The target is the UPF0251 protein ENK33_07675 from a Desulfobacterales bacterium, possibly just one domain of it.

Target sequence: MPRPKKQRHCECRMSGKAFKPTGVPMGRLNQIPMGRDELETLRLCDLEALTQEEAGYRMKISRGTVQRLLKSARAKSAKALSQGAAIIFTDP

The binder is an antibody Fv, numbered sequentially along each chain.

Starting design: VH: QVQLQQSGGGSVKPGGSLKLSCSASGFTVSNYLMSWVRQTPEKRLEWVASMTRIENLVYPDTVKGRFTISRDTVKNIVYLQMSSLRSEDTAMYYCVRDNLKMDYWGQGTTVTVSS VL: DVLLTQTPLSLPVSLGEQASISCRSSQSLPPELAKSLLEWYLQKPGQSPKLLIYKASKRYSGVPDRFSGSGSGTDFTLKISRVEAEDLGIYYCFQRGRDSDTFGGGTKLEIK

Predicted complex (target, then binder):
Amino acid sequence: MPRPKKQRHCECRMSGKAFKPTGVPMGRLNQIPMGRDELETLRLCDLEALTQEEAGYRMKISRGTVQRLLKSARAKSAKALSQGAAIIFTDP
Amino acid sequence: QVQLQQSGGGSVKPGGSLKLSCSASGFTVSNYLMSWVRQTPEKRLEWVASMTRIENLVYPDTVKGRFTISRDTVKNIVYLQMSSLRSEDTAMYYCVRDNLKMDYWGQGTTVTVSS
Amino acid sequence: DVLLTQTPLSLPVSLGEQASISCRSSQSLPPELAKSLLEWYLQKPGQSPKLLIYKASKRYSGVPDRFSGSGSGTDFTLKISRVEAEDLGIYYCFQRGRDSDTFGGGTKLEIK
Repeated sequence: MPRPKKQRHCECRMSGKAFKPTGVPMGRLNQIPMGRDELETLRLCDLEALTQEEAGYRMKISRGTVQRLLKSARAKSAKALSQGAAIIFTDP
Repeated sequence: QVQLQQSGGGSVKPGGSLKLSCSASGFTVSNYLMSWVRQTPEKRLEWVASMTRIENLVYPDTVKGRFTISRDTVKNIVYLQMSSLRSEDTAMYYCVRDNLKMDYWGQGTTVTVSS
Repeated sequence: DVLLTQTPLSLPVSLGEQASISCRSSQSLPPELAKSLLEWYLQKPGQSPKLLIYKASKRYSGVPDRFSGSGSGTDFTLKISRVEAEDLGIYYCFQRGRDSDTFGGGTKLEIK
């Protein structure tokens, strides 16, 4: 185990949630980490239909940062859906 | 259902410190933008701190460096640590939940800074 | 930074009359962005502020339809078509900014 009785750890901060294909155990899936900031840009822009500029005001980050995060989040989502990978939610 | 119960106010001399608490029920504080808004004796409202859903901390210049917003996600509490307090910080302090709009406000906690 | 100027500061009205409150923003933003960031709040005597309008014109749940918001760009208006006693209090506009958020100075709606 790469975790000896000592600890490192999982610096990925599990939110306690993941999305994955049914019927395939997690250990057999490619696992794609999605940050809280990436997920937030999806929520604001794609679920709530805000522009990237409006999302930036709500997240208190630049529109350019929203654009970069949203591009990454969309790519991760598409990869998980098209290739049957799991999405693992992490903290920023 | 959604409630924000505030505590921790009081009177303090200039230069002093106070920590305000905002206990949330009916929702998880880490899932929302959380803010502190104060109301001066002249009834002006002033935004003084926010923690975004991605944990960006933002403050106006009037309190930056003196006020710190924080949270305890296990206890579901938002805090405002205030230090180097001045007489102009005298106000009613509100804890506010923000879900694209500031839809729930706490009952308010009075802070008085005077000699 | 951003300044929201509300007029009038005090608005005496008779019950049943229309009231109109203006909010002018110093932010120079595209009209739809400015609108999306603009909100109105009412503080009744002895209470915390409560949300009335968001995105400049959308009524929050439970807000009577006699309240309406309008405007874009730098000039925004809140109207109350028929003032009722429960409408009395102080009205604030609010606009989100890039680095900070700002309230207007308030308009006290009171009986003549």

The site is largely helical and highly charged. Arg36, Asp37, Glu40 and Arg43 line one stretch, while Glu53, Glu54, Tyr57, Arg58 and Met59 line another that leads into a loop at Lys60. Binder residues are always marked heavy or light; unmarked residues are the target's. Every structure and outcome here is a model's prediction, untested by experiment. Each trial alters the incumbent, the best design so far.

## Trial 1: heavy 52

Heavy Thr52Ala leaves predicted affinity about the same, so the starting design stays. Threonine packs against Met59 and Lys60, whereas alanine reaches only Met59. The pose shifts and heavy Leu33 picks up Lys60, which may compensate.

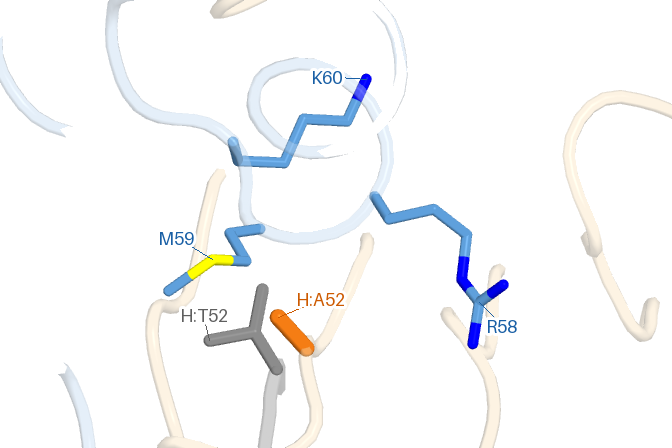
Heavy Thr52Ala near Arg58, Met59 and Lys60, with the old side chain gray, the new one orange and the target blue. In every panel, a dashed line is a polar contact in that particular model; a bond that most other predictions lack is treated as absent in the text.

## Trial 2: heavy 33

Heavy Leu33Asp gives a better predicted binder and becomes the incumbent. Both side chains only graze Arg58, and heavy Thr52 loses its packing on Lys60. An acid may suit the nearby arginine, but the contacts do not explain the gain.

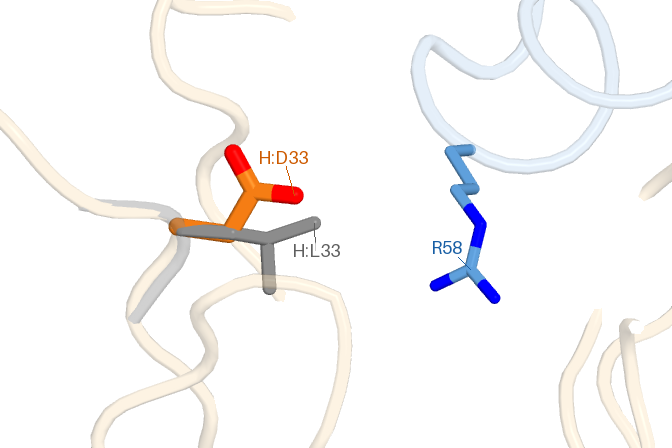
Heavy Leu33Asp beside Arg58, with the old binder laid onto the new pose.

## Trial 3: heavy 53 and light 36

With heavy Arg53His + light Ser36Pro, predicted affinity is far lower, and the pair is dropped. No reliable pose emerges. The arginine had a salt bridge to Glu40, and the serine a backbone hydrogen bond to Arg58. Histidine is shorter and mostly neutral, while proline constrains the backbone, so either could be responsible.

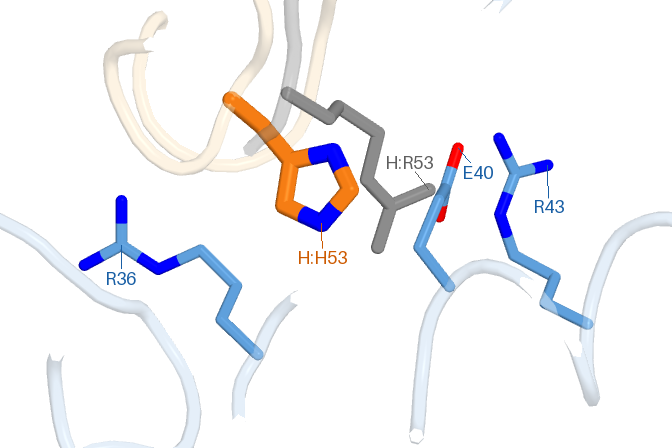
Heavy Arg53His laid onto the earlier pose, near Arg36, Glu40 and Arg43.

## Trial 4: heavy 56 and light 100

Heavy Asn56Tyr + light Ser100Ile is predicted to stabilize the complex, and both swaps carry forward. Tyrosine keeps asparagine's hydrogen bond to the Met59 backbone and adds packing on Arg36, Asp37, Glu40 and Met59. Light 100 only brushes Lys60 either way.

The pose shifts: heavy Asp33 now pairs with Arg43, heavy Trp47 meets Lys60, and heavy Thr52 hydrogen-bonds to Glu40, which heavy Arg53 releases. The ring looks the likelier cause, though this trial cannot separate the swaps.

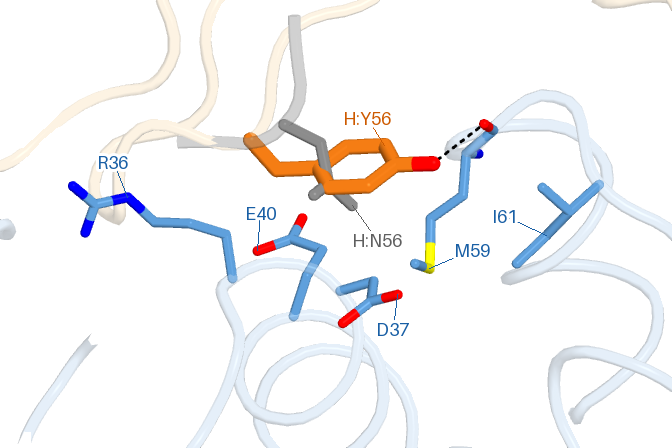
Heavy Asn56Tyr among Arg36, Asp37, Glu40 and Met59, with the old binder laid onto the new pose.

## Trial 5: heavy 52 and light 99

The modelled interface deteriorates sharply with heavy Thr52Arg + light Asp99Thr, and neither is kept. Arginine abandons threonine's hydrogen bond to Glu40 and contacts Arg58 instead, plausibly a poor neighbour for another positive charge. Light 99 remains at the fringe of Lys60.

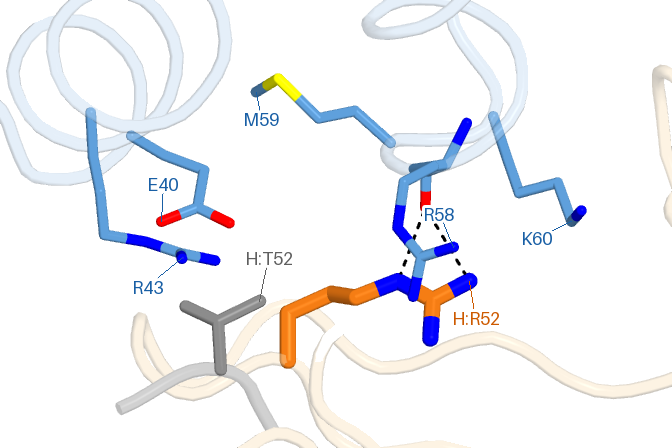
Heavy Thr52Arg near Glu40, Arg43 and Arg58.

## Trial 6: light 33 and 98

Light Leu33Asn + light Arg98Phe makes a much poorer predicted binder and is discarded. Asparagine hydrogen-bonds to Glu53 but gives up leucine's packing on Glu54. Phenylalanine packs widely, from Glu53 to Ser62, yet loses arginine's salt bridge to Glu53 and hydrogen bond to Tyr57. Broader packing may not replace those polar links.

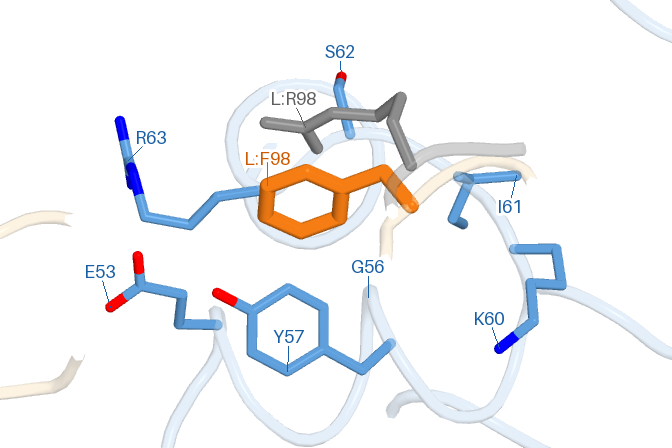
Light Arg98Phe near Glu53, Tyr57, Ile61 and Ser62, with the old binder laid onto the new pose.

## Trial 7: heavy 52 and light 98

Predicted affinity is much lower for heavy Thr52Val + light Arg98Lys, so the incumbent stands. Valine lacks threonine's hydroxyl and leaves Glu40 for Met59. Lysine still packs on Tyr57 but loses both the hydrogen bond to it and the Glu53 salt bridge. The pose shifts too. Matching size or charge alone seems insufficient in at least one place.

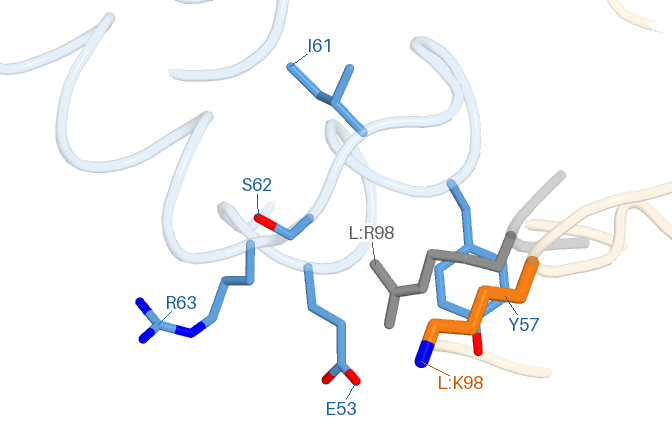
Light Arg98Lys near Glu53 and Tyr57.

## Trial 8: heavy 100, light 96 and 99

The modelled interface improves with heavy Leu100Arg + light Arg96Val + light Asp99Asn, and all three join the incumbent. Heavy Arg100 replaces leucine's packing on Glu48 with a salt bridge and also reaches Leu50. Light Val96 removes a positive charge beside Arg58 and packs on both it and Tyr57. Light 99 stays peripheral. Better charge matching is a plausible explanation, but no single swap can be credited.

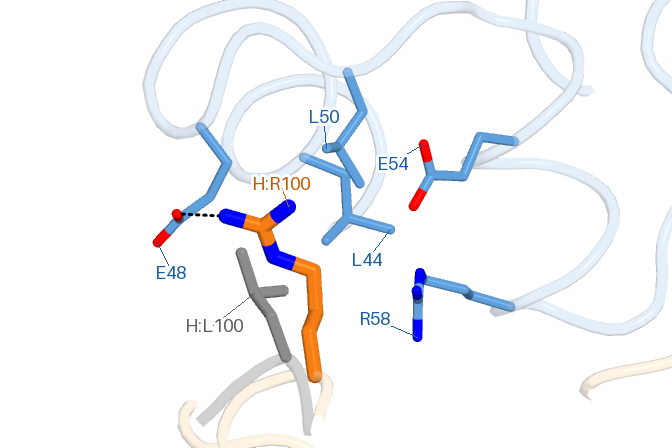
Heavy Leu100Arg among Glu48, Leu50 and Arg58.

## Trial 9: heavy 52 and 54, light 97

Heavy Thr52Lys + heavy Ile54Asp + light Gly97Ile is predicted to destabilize the complex severely and is set aside. The model finds no convincing pose. Possible causes include losing threonine's bond to Glu40, placing an acid where isoleucine packed on Leu39 and Glu40, and crowding the glycine whose backbone bonded to Lys60.

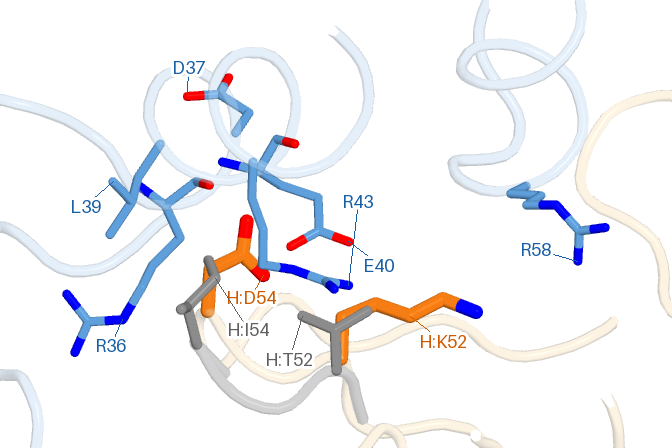
Heavy Thr52Lys and Ile54Asp laid onto the earlier pose, near Arg36, Leu39 and Glu40.

## Trial 10: light 99

Light Asn99Thr makes no appreciable difference to predicted affinity and is not adopted. Both residues merely skim Lys60. This tolerance suggests that heavy Thr52Arg was the main problem in trial 5, although the background has since changed.

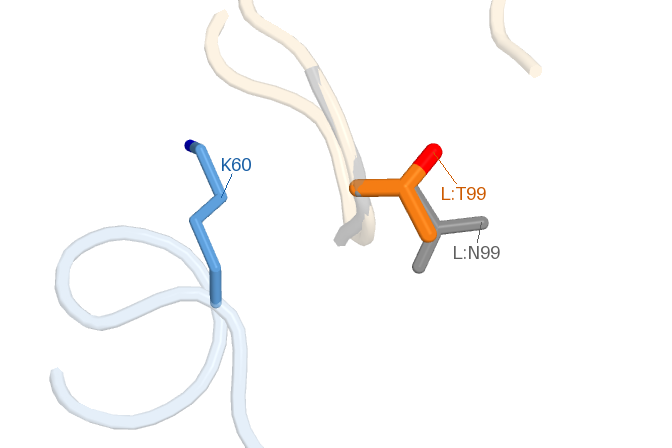
Light Asn99Thr beside Lys60.

## Trial 11: heavy 57

With heavy Leu57His, predicted affinity holds level, and leucine stays. It has no steady target contact, while histidine reaches Pro92. A contact with the very end of the chain apparently adds little.

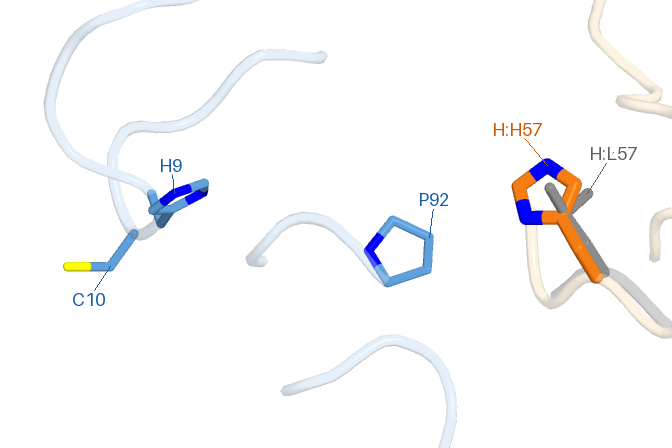
Heavy Leu57His near His9, Cys10 and Pro92.

## Trial 12: heavy 56

Reverting with heavy Tyr56Asn yields a far poorer predicted binder, so tyrosine remains. The hydrogen bond to the Met59 backbone survives, but packing on Asp37, Glu40 and Met59 disappears. The pose shifts, undoing the contacts that heavy Asp33, Trp47 and Thr52 gained in trial 4. This lone swap isolates the tyrosine, which appears to support the whole arrangement.

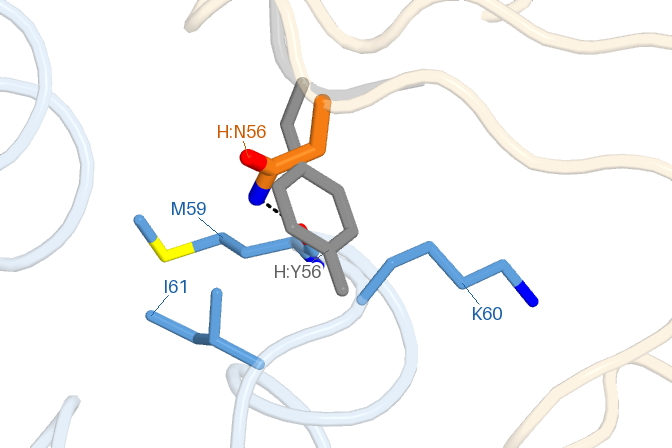
Heavy Tyr56Asn near Met59, Lys60 and Ile61, with the old binder laid onto the new pose.

## Trial 13: light 27 and 100

Light Gln27Glu + light Ile100Leu leaves the modelled interface about as good as before and is not retained. Glutamate turns a glancing contact with Tyr57 into a hydrogen bond, and light 100 still hardly reaches Lys60. A bond at the rim may gain little over bonding to water.

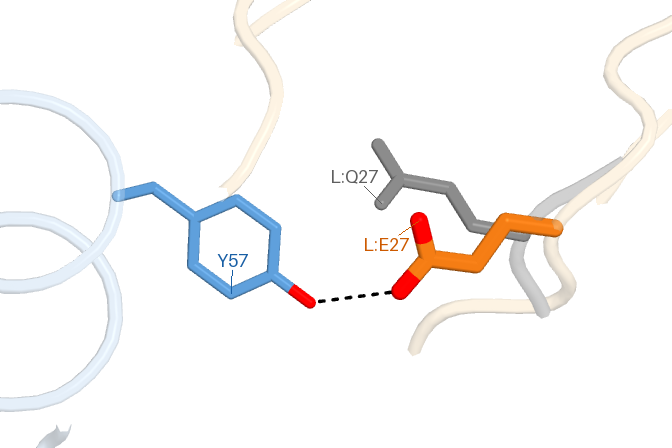
Light Gln27Glu beside Tyr57.

## Trial 14: heavy 53 and light 33

For heavy Arg53Trp + light Leu33Arg, predicted affinity is markedly lower, and the incumbent stays. Tryptophan keeps the packing on Arg43 without the like-charge pairing. Light Arg33 hydrogen-bonds to Tyr57 but loses leucine's packing on Glu53 and Glu54, while light Leu29 and Leu37 also lose contacts. Disturbing this leucine cluster may be the cost, though tryptophan could contribute.

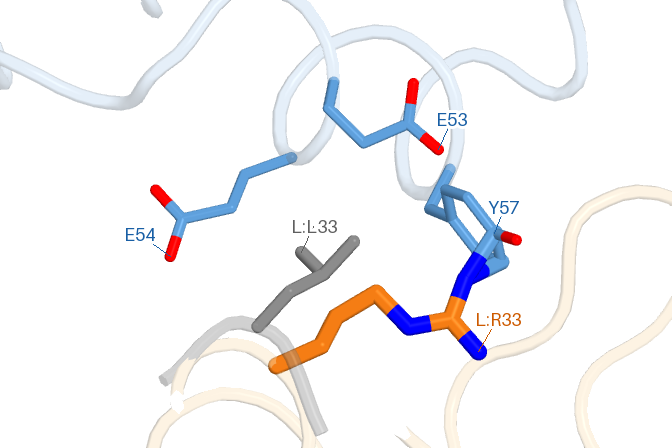
Light Leu33Arg near Glu53, Glu54 and Tyr57.

## Trial 15: heavy 52 and light 36

Heavy Thr52Trp + light Ser36Arg is predicted to destabilize the complex greatly, and both swaps are dropped. Tryptophan packs on Glu40, Arg58 and Met59 but loses the Glu40 hydrogen bond. Arginine turns serine's hydrogen bond with Glu54 into a salt bridge, yet light Arg98 loses its own to Glu53. The added bulk may displace useful neighbours.

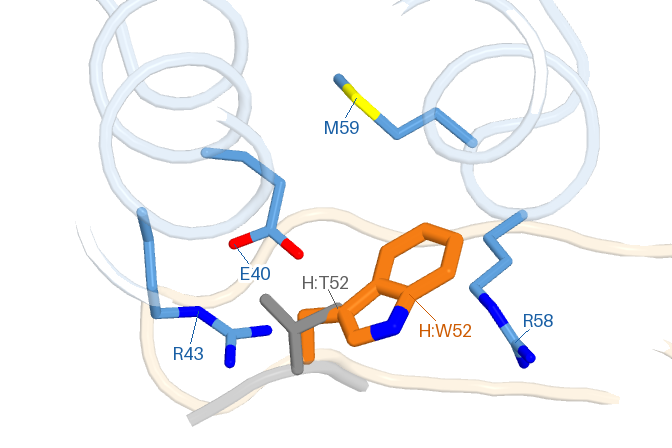
Heavy Thr52Trp among Glu40, Arg58 and Met59.

## Trial 16: heavy 56 and 100, light 99

The modelled interface deteriorates with heavy Tyr56Asn + heavy Arg100Leu + light Asn99Asp, so these reversions are not kept. The tyrosine's packing vanishes and the pose shifts again. Leucine trades the Glu48 salt bridge for packing on Leu44 and Glu48, and light 99 stays marginal. The decline is milder than with heavy Tyr56Asn alone, so it does not establish a need for heavy Arg100.

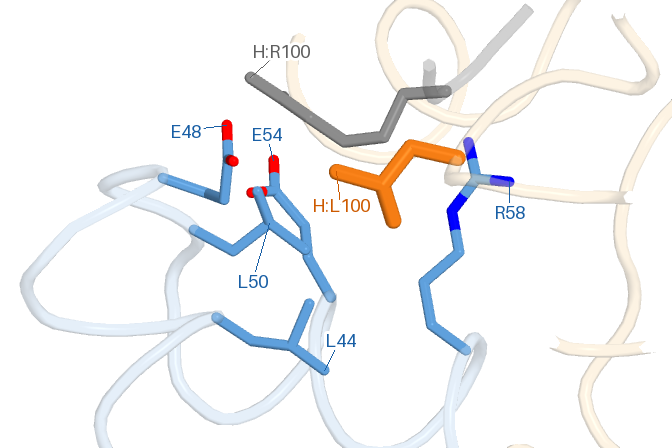
Heavy Arg100Leu among Leu44, Glu48, Leu50 and Arg58.

## Trial 17: heavy 55 and 56

Heavy Glu55Pro + heavy Tyr56Met is a poorer predicted binder, leaving the incumbent in place. Proline still contacts Arg36 but loses glutamate's salt bridge there and its contacts with Met14. Methionine covers much the same surface as tyrosine, without the hydrogen bond to the Met59 backbone. Either loss could matter.

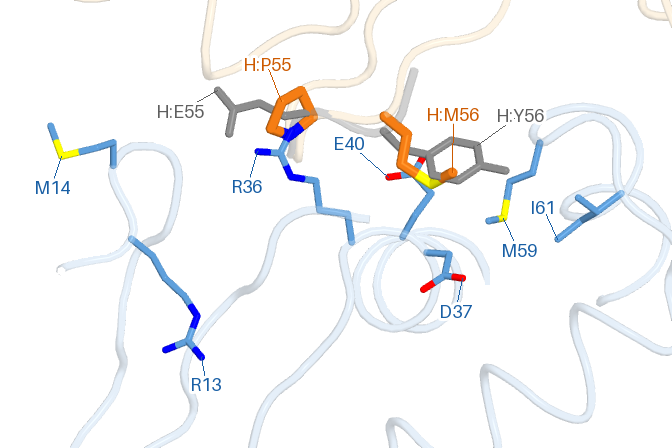
Heavy Glu55Pro and Tyr56Met near Met14, Arg36, Glu40 and Met59.

## What the target wants

The best design comes from trial 8 and is a far better predicted binder than the start, with a confidently modelled interface. It carries heavy Leu33Asp + Asn56Tyr + Leu100Arg and light Arg96Val + Asp99Asn + Ser100Ile.

Final design: VH: QVQLQQSGGGSVKPGGSLKLSCSASGFTVSNYDMSWVRQTPEKRLEWVASMTRIEYLVYPDTVKGRFTISRDTVKNIVYLQMSSLRSEDTAMYYCVRDNRKMDYWGQGTTVTVSS VL: DVLLTQTPLSLPVSLGEQASISCRSSQSLPPELAKSLLEWYLQKPGQSPKLLIYKASKRYSGVPDRFSGSGSGTDFTLKISRVEAEDLGIYYCFQVGRNIDTFGGGTKLEIK

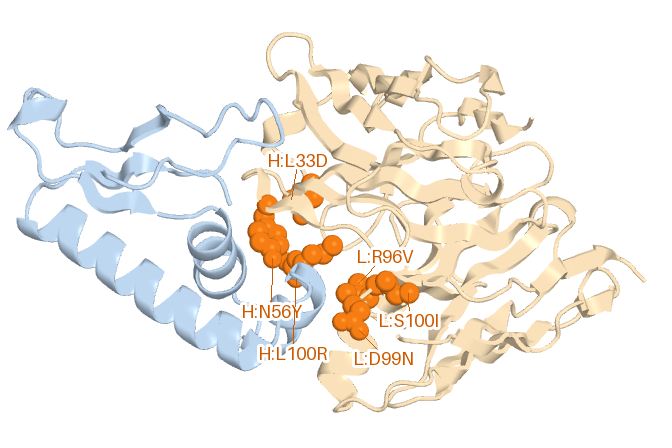
The final complex, with the target pale blue, the binder pale orange and changed side chains as orange spheres.

The predictions most clearly favor tyrosine at heavy 56, covering Asp37, Glu40 and Met59 while bonding to the backbone, and aspartate at heavy 33, which ends up paired with Arg43.

Other preferences rest on combined swaps and are less certain. They favor a small hydroxyl side chain at heavy 52 for Glu40, isoleucine at heavy 54 against Leu39, and glutamate at heavy 55 for Arg36. Arginine suits Glu53 from light 98, and possibly Glu48 from heavy 100. Nonpolar side chains at light 33 and 96 cover Tyr57, with small residues at light 36 and 97 beside Arg58 and Lys60. Heavy 57 and light 27, 99 and 100 tolerate the changes tried.

The predictions argue against bulky or positive residues at heavy 52, polar replacements for light Leu33, and extra packing gained at the expense of established polar bonds.